Researcher: The nanobody covers a helical surface of a coiled coil domain-containing protein from Betaproteobacteria, where acidic and basic side chains mix with hydrophobic patches.

The target is: MSKHDDYTQAMKRQLDDLNEKMNALDAKAAEAKAEARDAYKAEVAKMRHQYKLAQTQFDKLKAAGEESWDKTVAEMDKIRDAFVHSFSYFKSQI

The starting binder is: QVQLVESGGGSAQPGGSLRLSCAVSGSTSNLISVGWFRQAPGKQRELVARIYTLSDSTNYADSVKGRFTISRDNGWNTVYLQSNSLKPEDSAVYYCNVEYWDSEDVDLYDYWGQGTQVTVSS

A model of the two together, with the target as the first chain:
């Protein structure tokens, strides 16, 4: 397999895993007491927005040619990293 | 388990150079990135440089671009920060950080070294 294919496959797996975890946290936030519910839903909405940015960049990665690959990967790494750090922060609050 | 040991800190004159090393021991499976952070007294820890293992892409804080270079050996056993054109504001404790993907827990874990002091005289 090419290095491009290996990276793309690993990134897809990471994003799919994060999406599944995000859905589980969303369900947990819906069960929260009324006082905390709005705050949790706001944090989930931020994470859903970040996930959408990651999906958009992933689509660019899948379409990237040789000339744009390095730049696209560099941005993909940054977006994934930012999303995971937001996710880890929210997870630590509940 | 990943263990991190920083070295290469010390004192420098303005305009001088230091080369920091981070020895990464233990398993490197699922290692996503290795980075350098720094923390000056009374300030928050801030990213200095990061390198990603699958892509070799790098990310630098604006304050160090063009002066600092992150690099690694072939086996990811050591990651370096070449710190050139040092300024007094670069004085801080420098920490090595790794990000590690755990597919079972579906989480990214941070591991931190003990830190190494860099002091640039004013």

Modeller: Structures and outcomes here are all computed, with no assay behind them. Numbering is sequential along each chain, not by an antibody scheme. Each variant is built on and compared with the reference, the best design so far.

Researcher: In the binder's CDR2, Y52 packs on target D77 and D81 and hydrogen-bonds to D81. In CDR3, E99 hydrogen-bonds to target H85 but lies near the like-charged D81. Explain what Y52->F + E99->Q does to binding.

Modeller: It is predicted to impair binding, and no reliable pose emerges. Losing the tyrosine hydroxyl or the glutamate charge may outweigh any relief of repulsion.

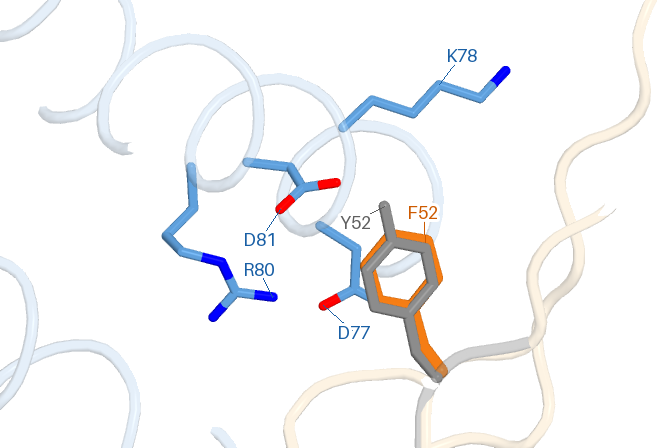
Y52->F laid onto the reference pose near target D77 and D81, with the old side chain gray, the new one orange and target residues blue. Here and below, any dashes link polar atoms that lie close in one sampled model; some don't hold up in repeat predictions, and the text doesn't count them.

Researcher: Binder W101, in CDR3, packs on target Q14, D17 and L18. With E99 facing H85 as before, is E99->Q + W101->F a stronger binder or a weaker one?

Modeller: A weaker one, in the prediction, with its placement uncertain. The smaller ring may cover that patch less fully, though Q99 could also be responsible.

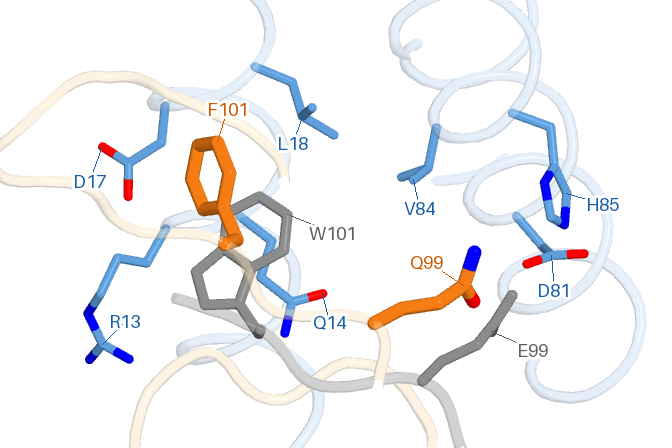
E99->Q + W101->F beside target Q14, D17, L18, D81 and H85.

Researcher: Does E99->A + W101->F, at those same contacts, hurt binding?

Modeller: Yes, it is expected to, and the pose is again unresolved. Alanine cannot make the side-chain hydrogen bond to H85, but F101 recurs too, so the cause stays ambiguous.

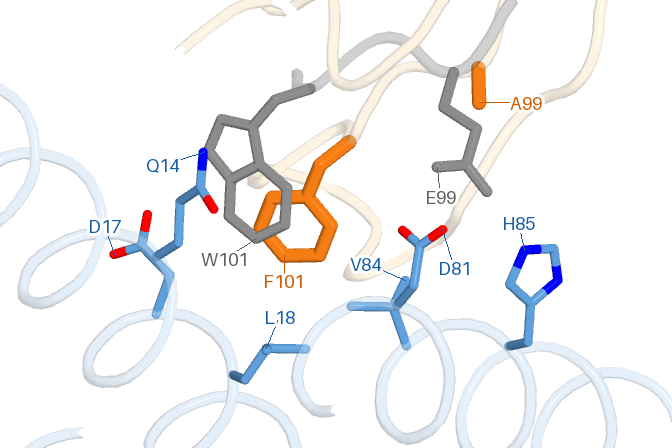
E99->A + W101->F beside target Q14, L18, D81 and H85.

Researcher: Binder N59 in CDR2 rests on target K78, and L108 in CDR3 on target V84. With N59->T + L108->R, is binding tightened or loosened?

Modeller: Loosened, by the look of the prediction, which gives no dependable pose. Arginine puts a charge against a hydrophobic valine, and branched threonine may fit K78 poorly.

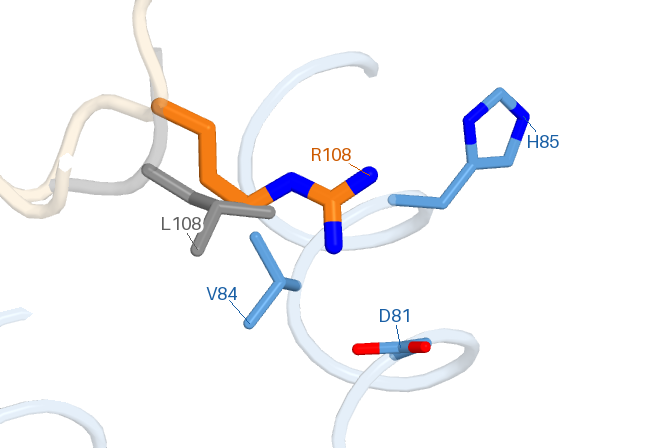
L108->R near target D81, V84 and H85.

Researcher: Binder S55 in CDR2 hydrogen-bonds to target D77, while the backbone of D105 in CDR3 bonds to target K21. What does S55->T + D105->G do?

Modeller: It impairs predicted binding and leaves the pose in doubt. Both bonds remain chemically possible, but the added methyl might crowd the site, or glycine might make the loop too flexible.

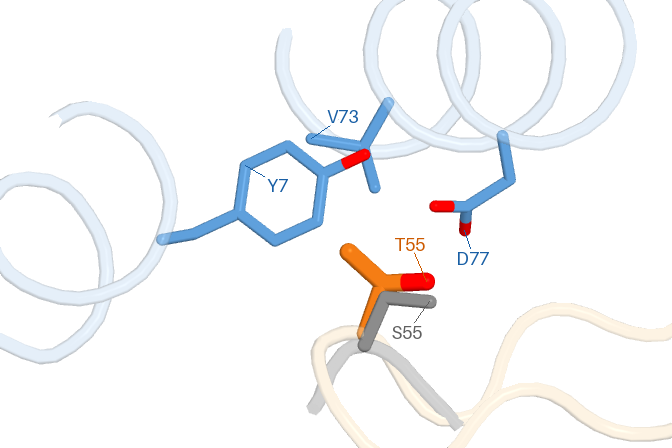
S55->T laid onto the reference pose near target Y7, V73 and D77.

Researcher: Binder D107 in CDR3 forms a salt bridge with target K91, and E99 still bonds to H85. Which describes E99->Q + D107->E, stronger or weaker?

Modeller: Weaker, as modelled, with no convincing pose. The longer acid may misalign the bridge. Every variant carrying Q99 has fared worse, though always alongside another substitution.

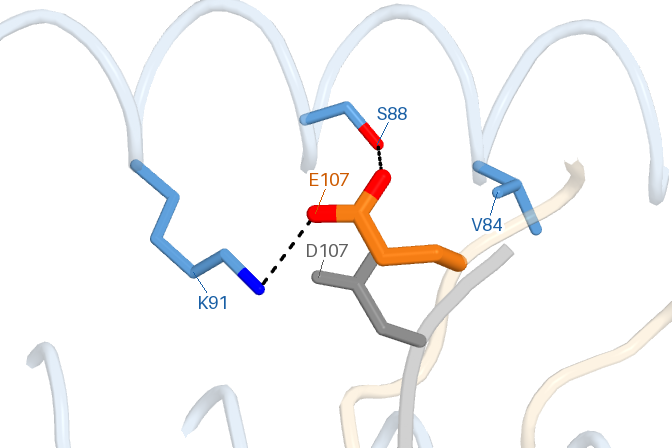
D107->E near target V84, S88 and K91.

Researcher: Binder D110 in CDR3 has no lasting contact with the target. Does D110->S hurt?

Modeller: No, predicted binding is essentially unchanged, so the reference stays. Serine makes no lasting contact either, suggesting that this aspartate contributes little. Elsewhere, binder S55 comes to rest on target Y7.

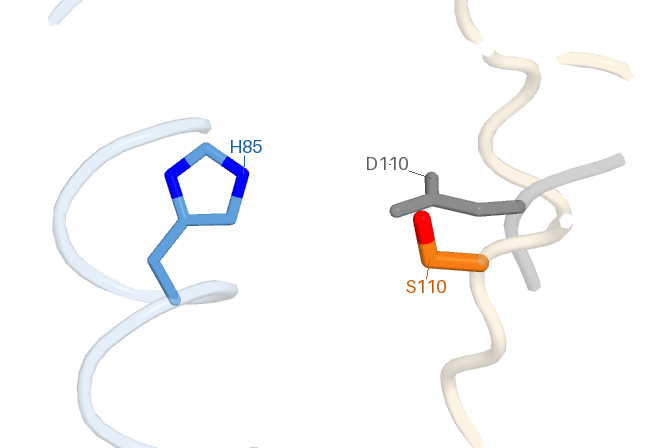
D110->S with target H85.

Researcher: In the binder's CDR2, T53 makes no consistent target contact and L54 packs on target Y7. Does T53->V + L54->M tighten or loosen binding?

Modeller: It tightens it in the prediction, and this becomes the reference. M54 packs on target D6 as well as Y7, and S55 also meets Y7. Flexible methionine may fit the aromatic ring better. V53 stays off the target but could shape the loop, so neither earns sole credit.

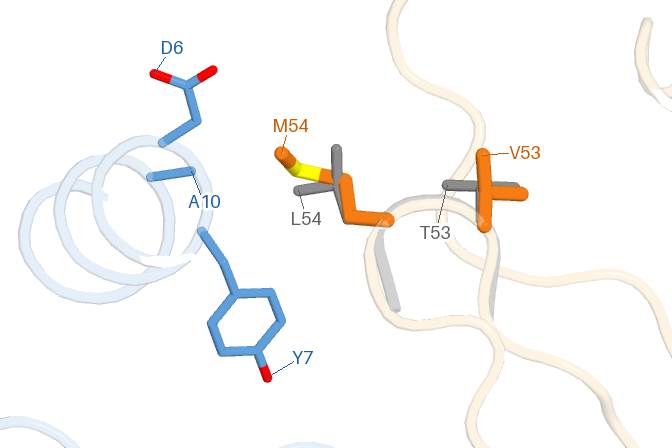
T53->V + L54->M near target D6, Y7 and A10.

Researcher: Binder Y52 still lies on D77 and D81, and D107 now bonds to target S88 as well as K91. Explain what Y52->E + D107->S does.

Modeller: It greatly impairs computed binding, and no trustworthy pose remains. The likely trouble is an acid replacing a ring between two target aspartates, together with a serine unable to form the K91 salt bridge.

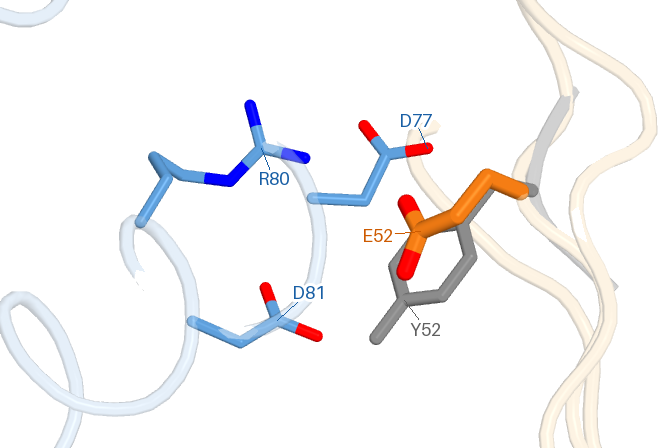
Y52->E laid onto the reference pose near target D77, R80 and D81.

Researcher: Binder D110 remains out of steady contact. Is D110->E stronger or weaker than the reference?

Modeller: Neither; it is predicted to bind equivalently and is not kept. The longer side chain only grazes target H85, and binder M54 picks up target A10, apparently to little effect.

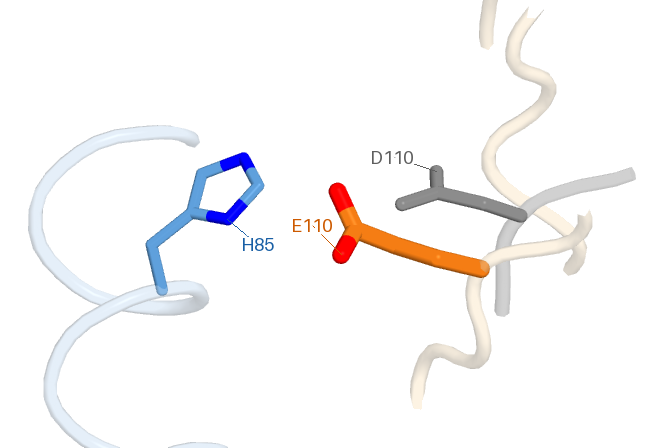
D110->E with target H85.

Researcher: Binder S55 now packs on target Y7 and V73 while bonding to D77, and the D105 backbone bonds to target K91. Does S55->N + D105->T hurt?

Modeller: Yes, it hurts predicted binding. The binder takes a different pose, with N55 just brushing target H85 and T105 brushing D17 and K21. Perhaps only a small serine fits beside D77, though D105 has changed in both variants at that position.

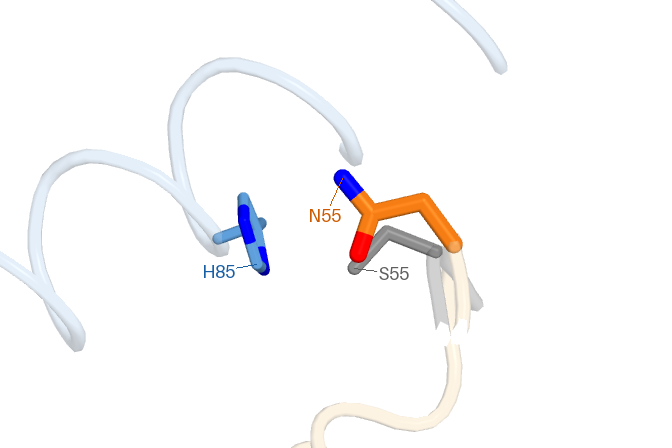
S55->N near target H85, with the old binder laid onto the new pose.

Researcher: Binder N59 still packs on target K78. With N59->Y, is binding tightened or loosened?

Modeller: Greatly loosened, the prediction suggests, with no credible pose. This substitution stands alone, so the loss belongs to it. The bulky ring probably cannot be accommodated beside K78.

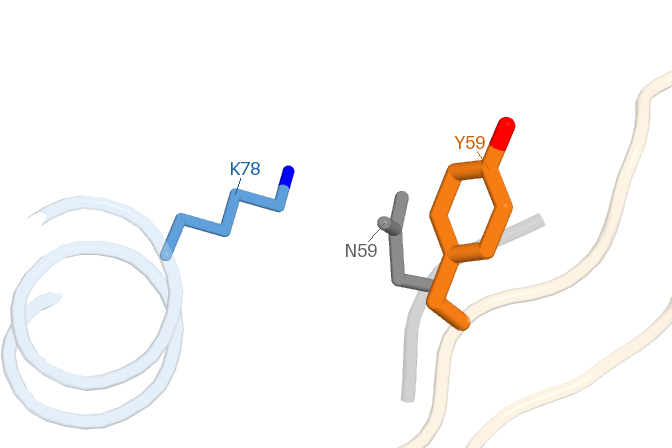
N59->Y beside target K78.

Researcher: Binder W101 now covers target Q14, L18 and V84, with E99 still by D81 and H85. What does E99->Y + W101->Q do?

Modeller: It sharply impairs modelled binding, and the pose is undetermined. Glutamine gives up the broad ring against two hydrophobic residues, while tyrosine may crowd the H85 site.

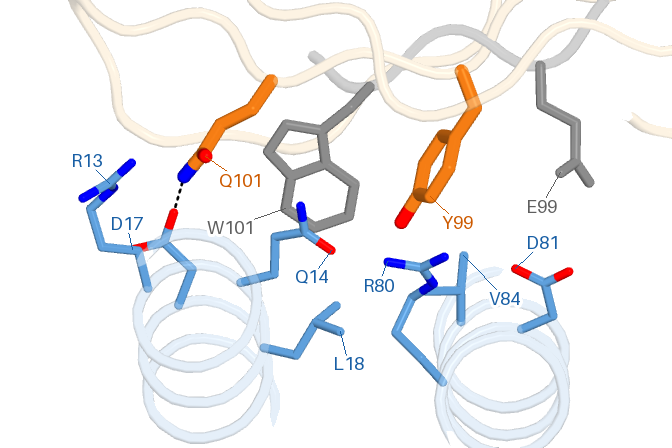
E99->Y + W101->Q near target Q14, L18, D81 and V84.

Researcher: Binder N59 lies against K78, and D110 has no stable partner. Is N59->D + D110->E stronger or weaker?

Modeller: Stronger, by prediction, and it becomes the reference. D59 keeps the packing and adds a salt bridge to K78, while E110 packs on H85. Binder M54 gains target A10, and Y52 loses its hydrogen bond to D81. Since D110->E alone made no clear difference, an asparagine-sized acid facing the lysine is the likelier cause, though the two may cooperate.

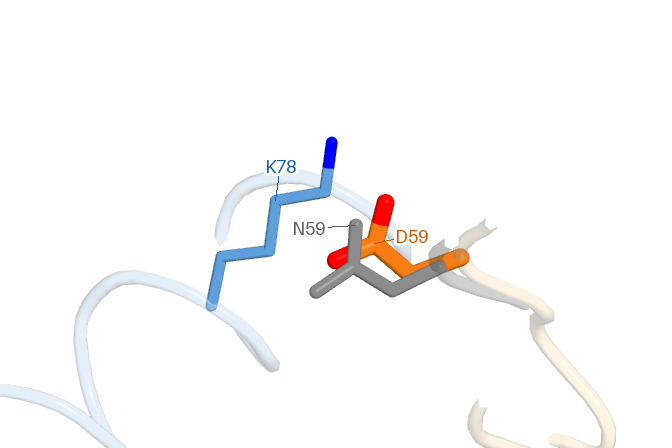
N59->D beside target K78.

Researcher: Binder I32 in CDR1 only skims target Q14 and R80. Does I32->L hurt binding?

Modeller: No, it is predicted to help, and it is carried into the reference. L32 packs on R80. Moving the branch farther from the backbone plausibly lets it settle against the arginine's hydrocarbon stem.

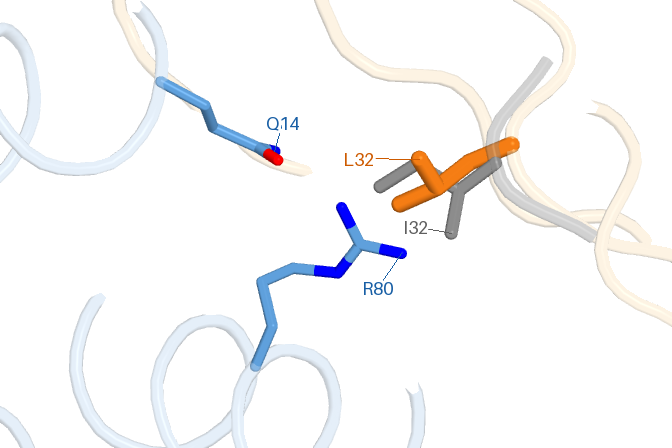
I32->L near target Q14 and R80.

Researcher: Binder M54 packs on target Y7 in this reference. With M54->E, is binding tightened or loosened?

Modeller: Loosened by a wide margin in the prediction, and the pose is no longer secure. Leucine and methionine both offer Y7 a nonpolar surface, whereas glutamate probably pays to shed water there and may be repelled by target D6.

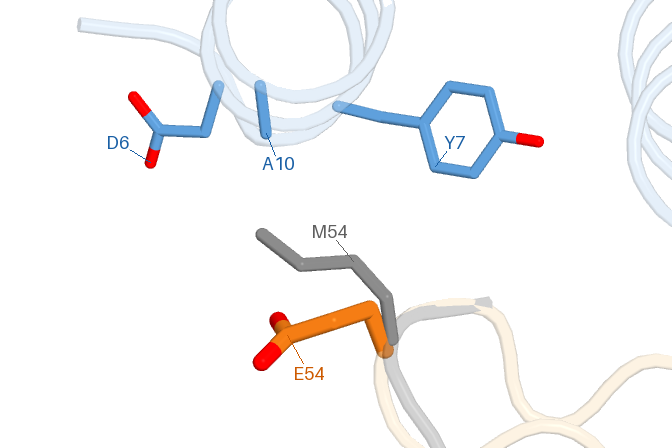
M54->E laid onto the reference pose near target D6, Y7 and A10.

Researcher: Which design is best overall?

Modeller: The one carrying I32->L + T53->V + L54->M + N59->D + D110->E. It is predicted to bind far better than the start, with a confidently modelled interface.

Its sequence is: QVQLVESGGGSAQPGGSLRLSCAVSGSTSNLLSVGWFRQAPGKQRELVARIYVMSDSTDYADSVKGRFTISRDNGWNTVYLQSNSLKPEDSAVYYCNVEYWDSEDVDLYEYWGQGTQVTVSS

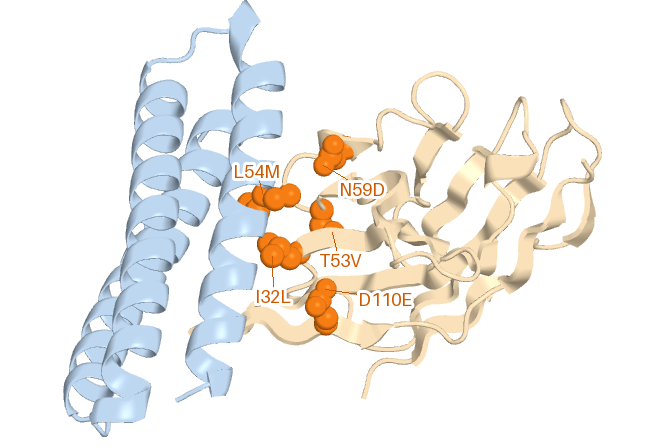
The whole final complex, with the target pale blue, the binder pale orange and side chains that differ from the start as orange spheres.

Researcher: What does this target want from a binder?

Modeller: The predictions favor nonpolar packing interspersed with well-placed polar groups. Single substitutions give the clearest lessons: binder position 32 prefers leucine against target R80, 54 needs a nonpolar chain on Y7, and 59 rejects a bulky tyrosine. Aspartate suits 59, although the final model shows it packing on K78 without the salt bridge.

They also favor keeping binder Y52 over target D77 and D81, with S55 and S57 hydrogen-bonding to D77. In CDR3, W101, V106 and L108 cover the patch formed by target L18, V84 and F87. Binder E99 bonds to target H85, and D107 to S88 and K91. Position 110 is tolerant.

Avoid an acid near target D6 and Y7 and, more tentatively because these substitutions came in pairs, an acid at 52, a smaller side chain at 101 or a charge at 108. E99 looks unfavorable beside D81, yet every variant replacing it is predicted to bind more weakly.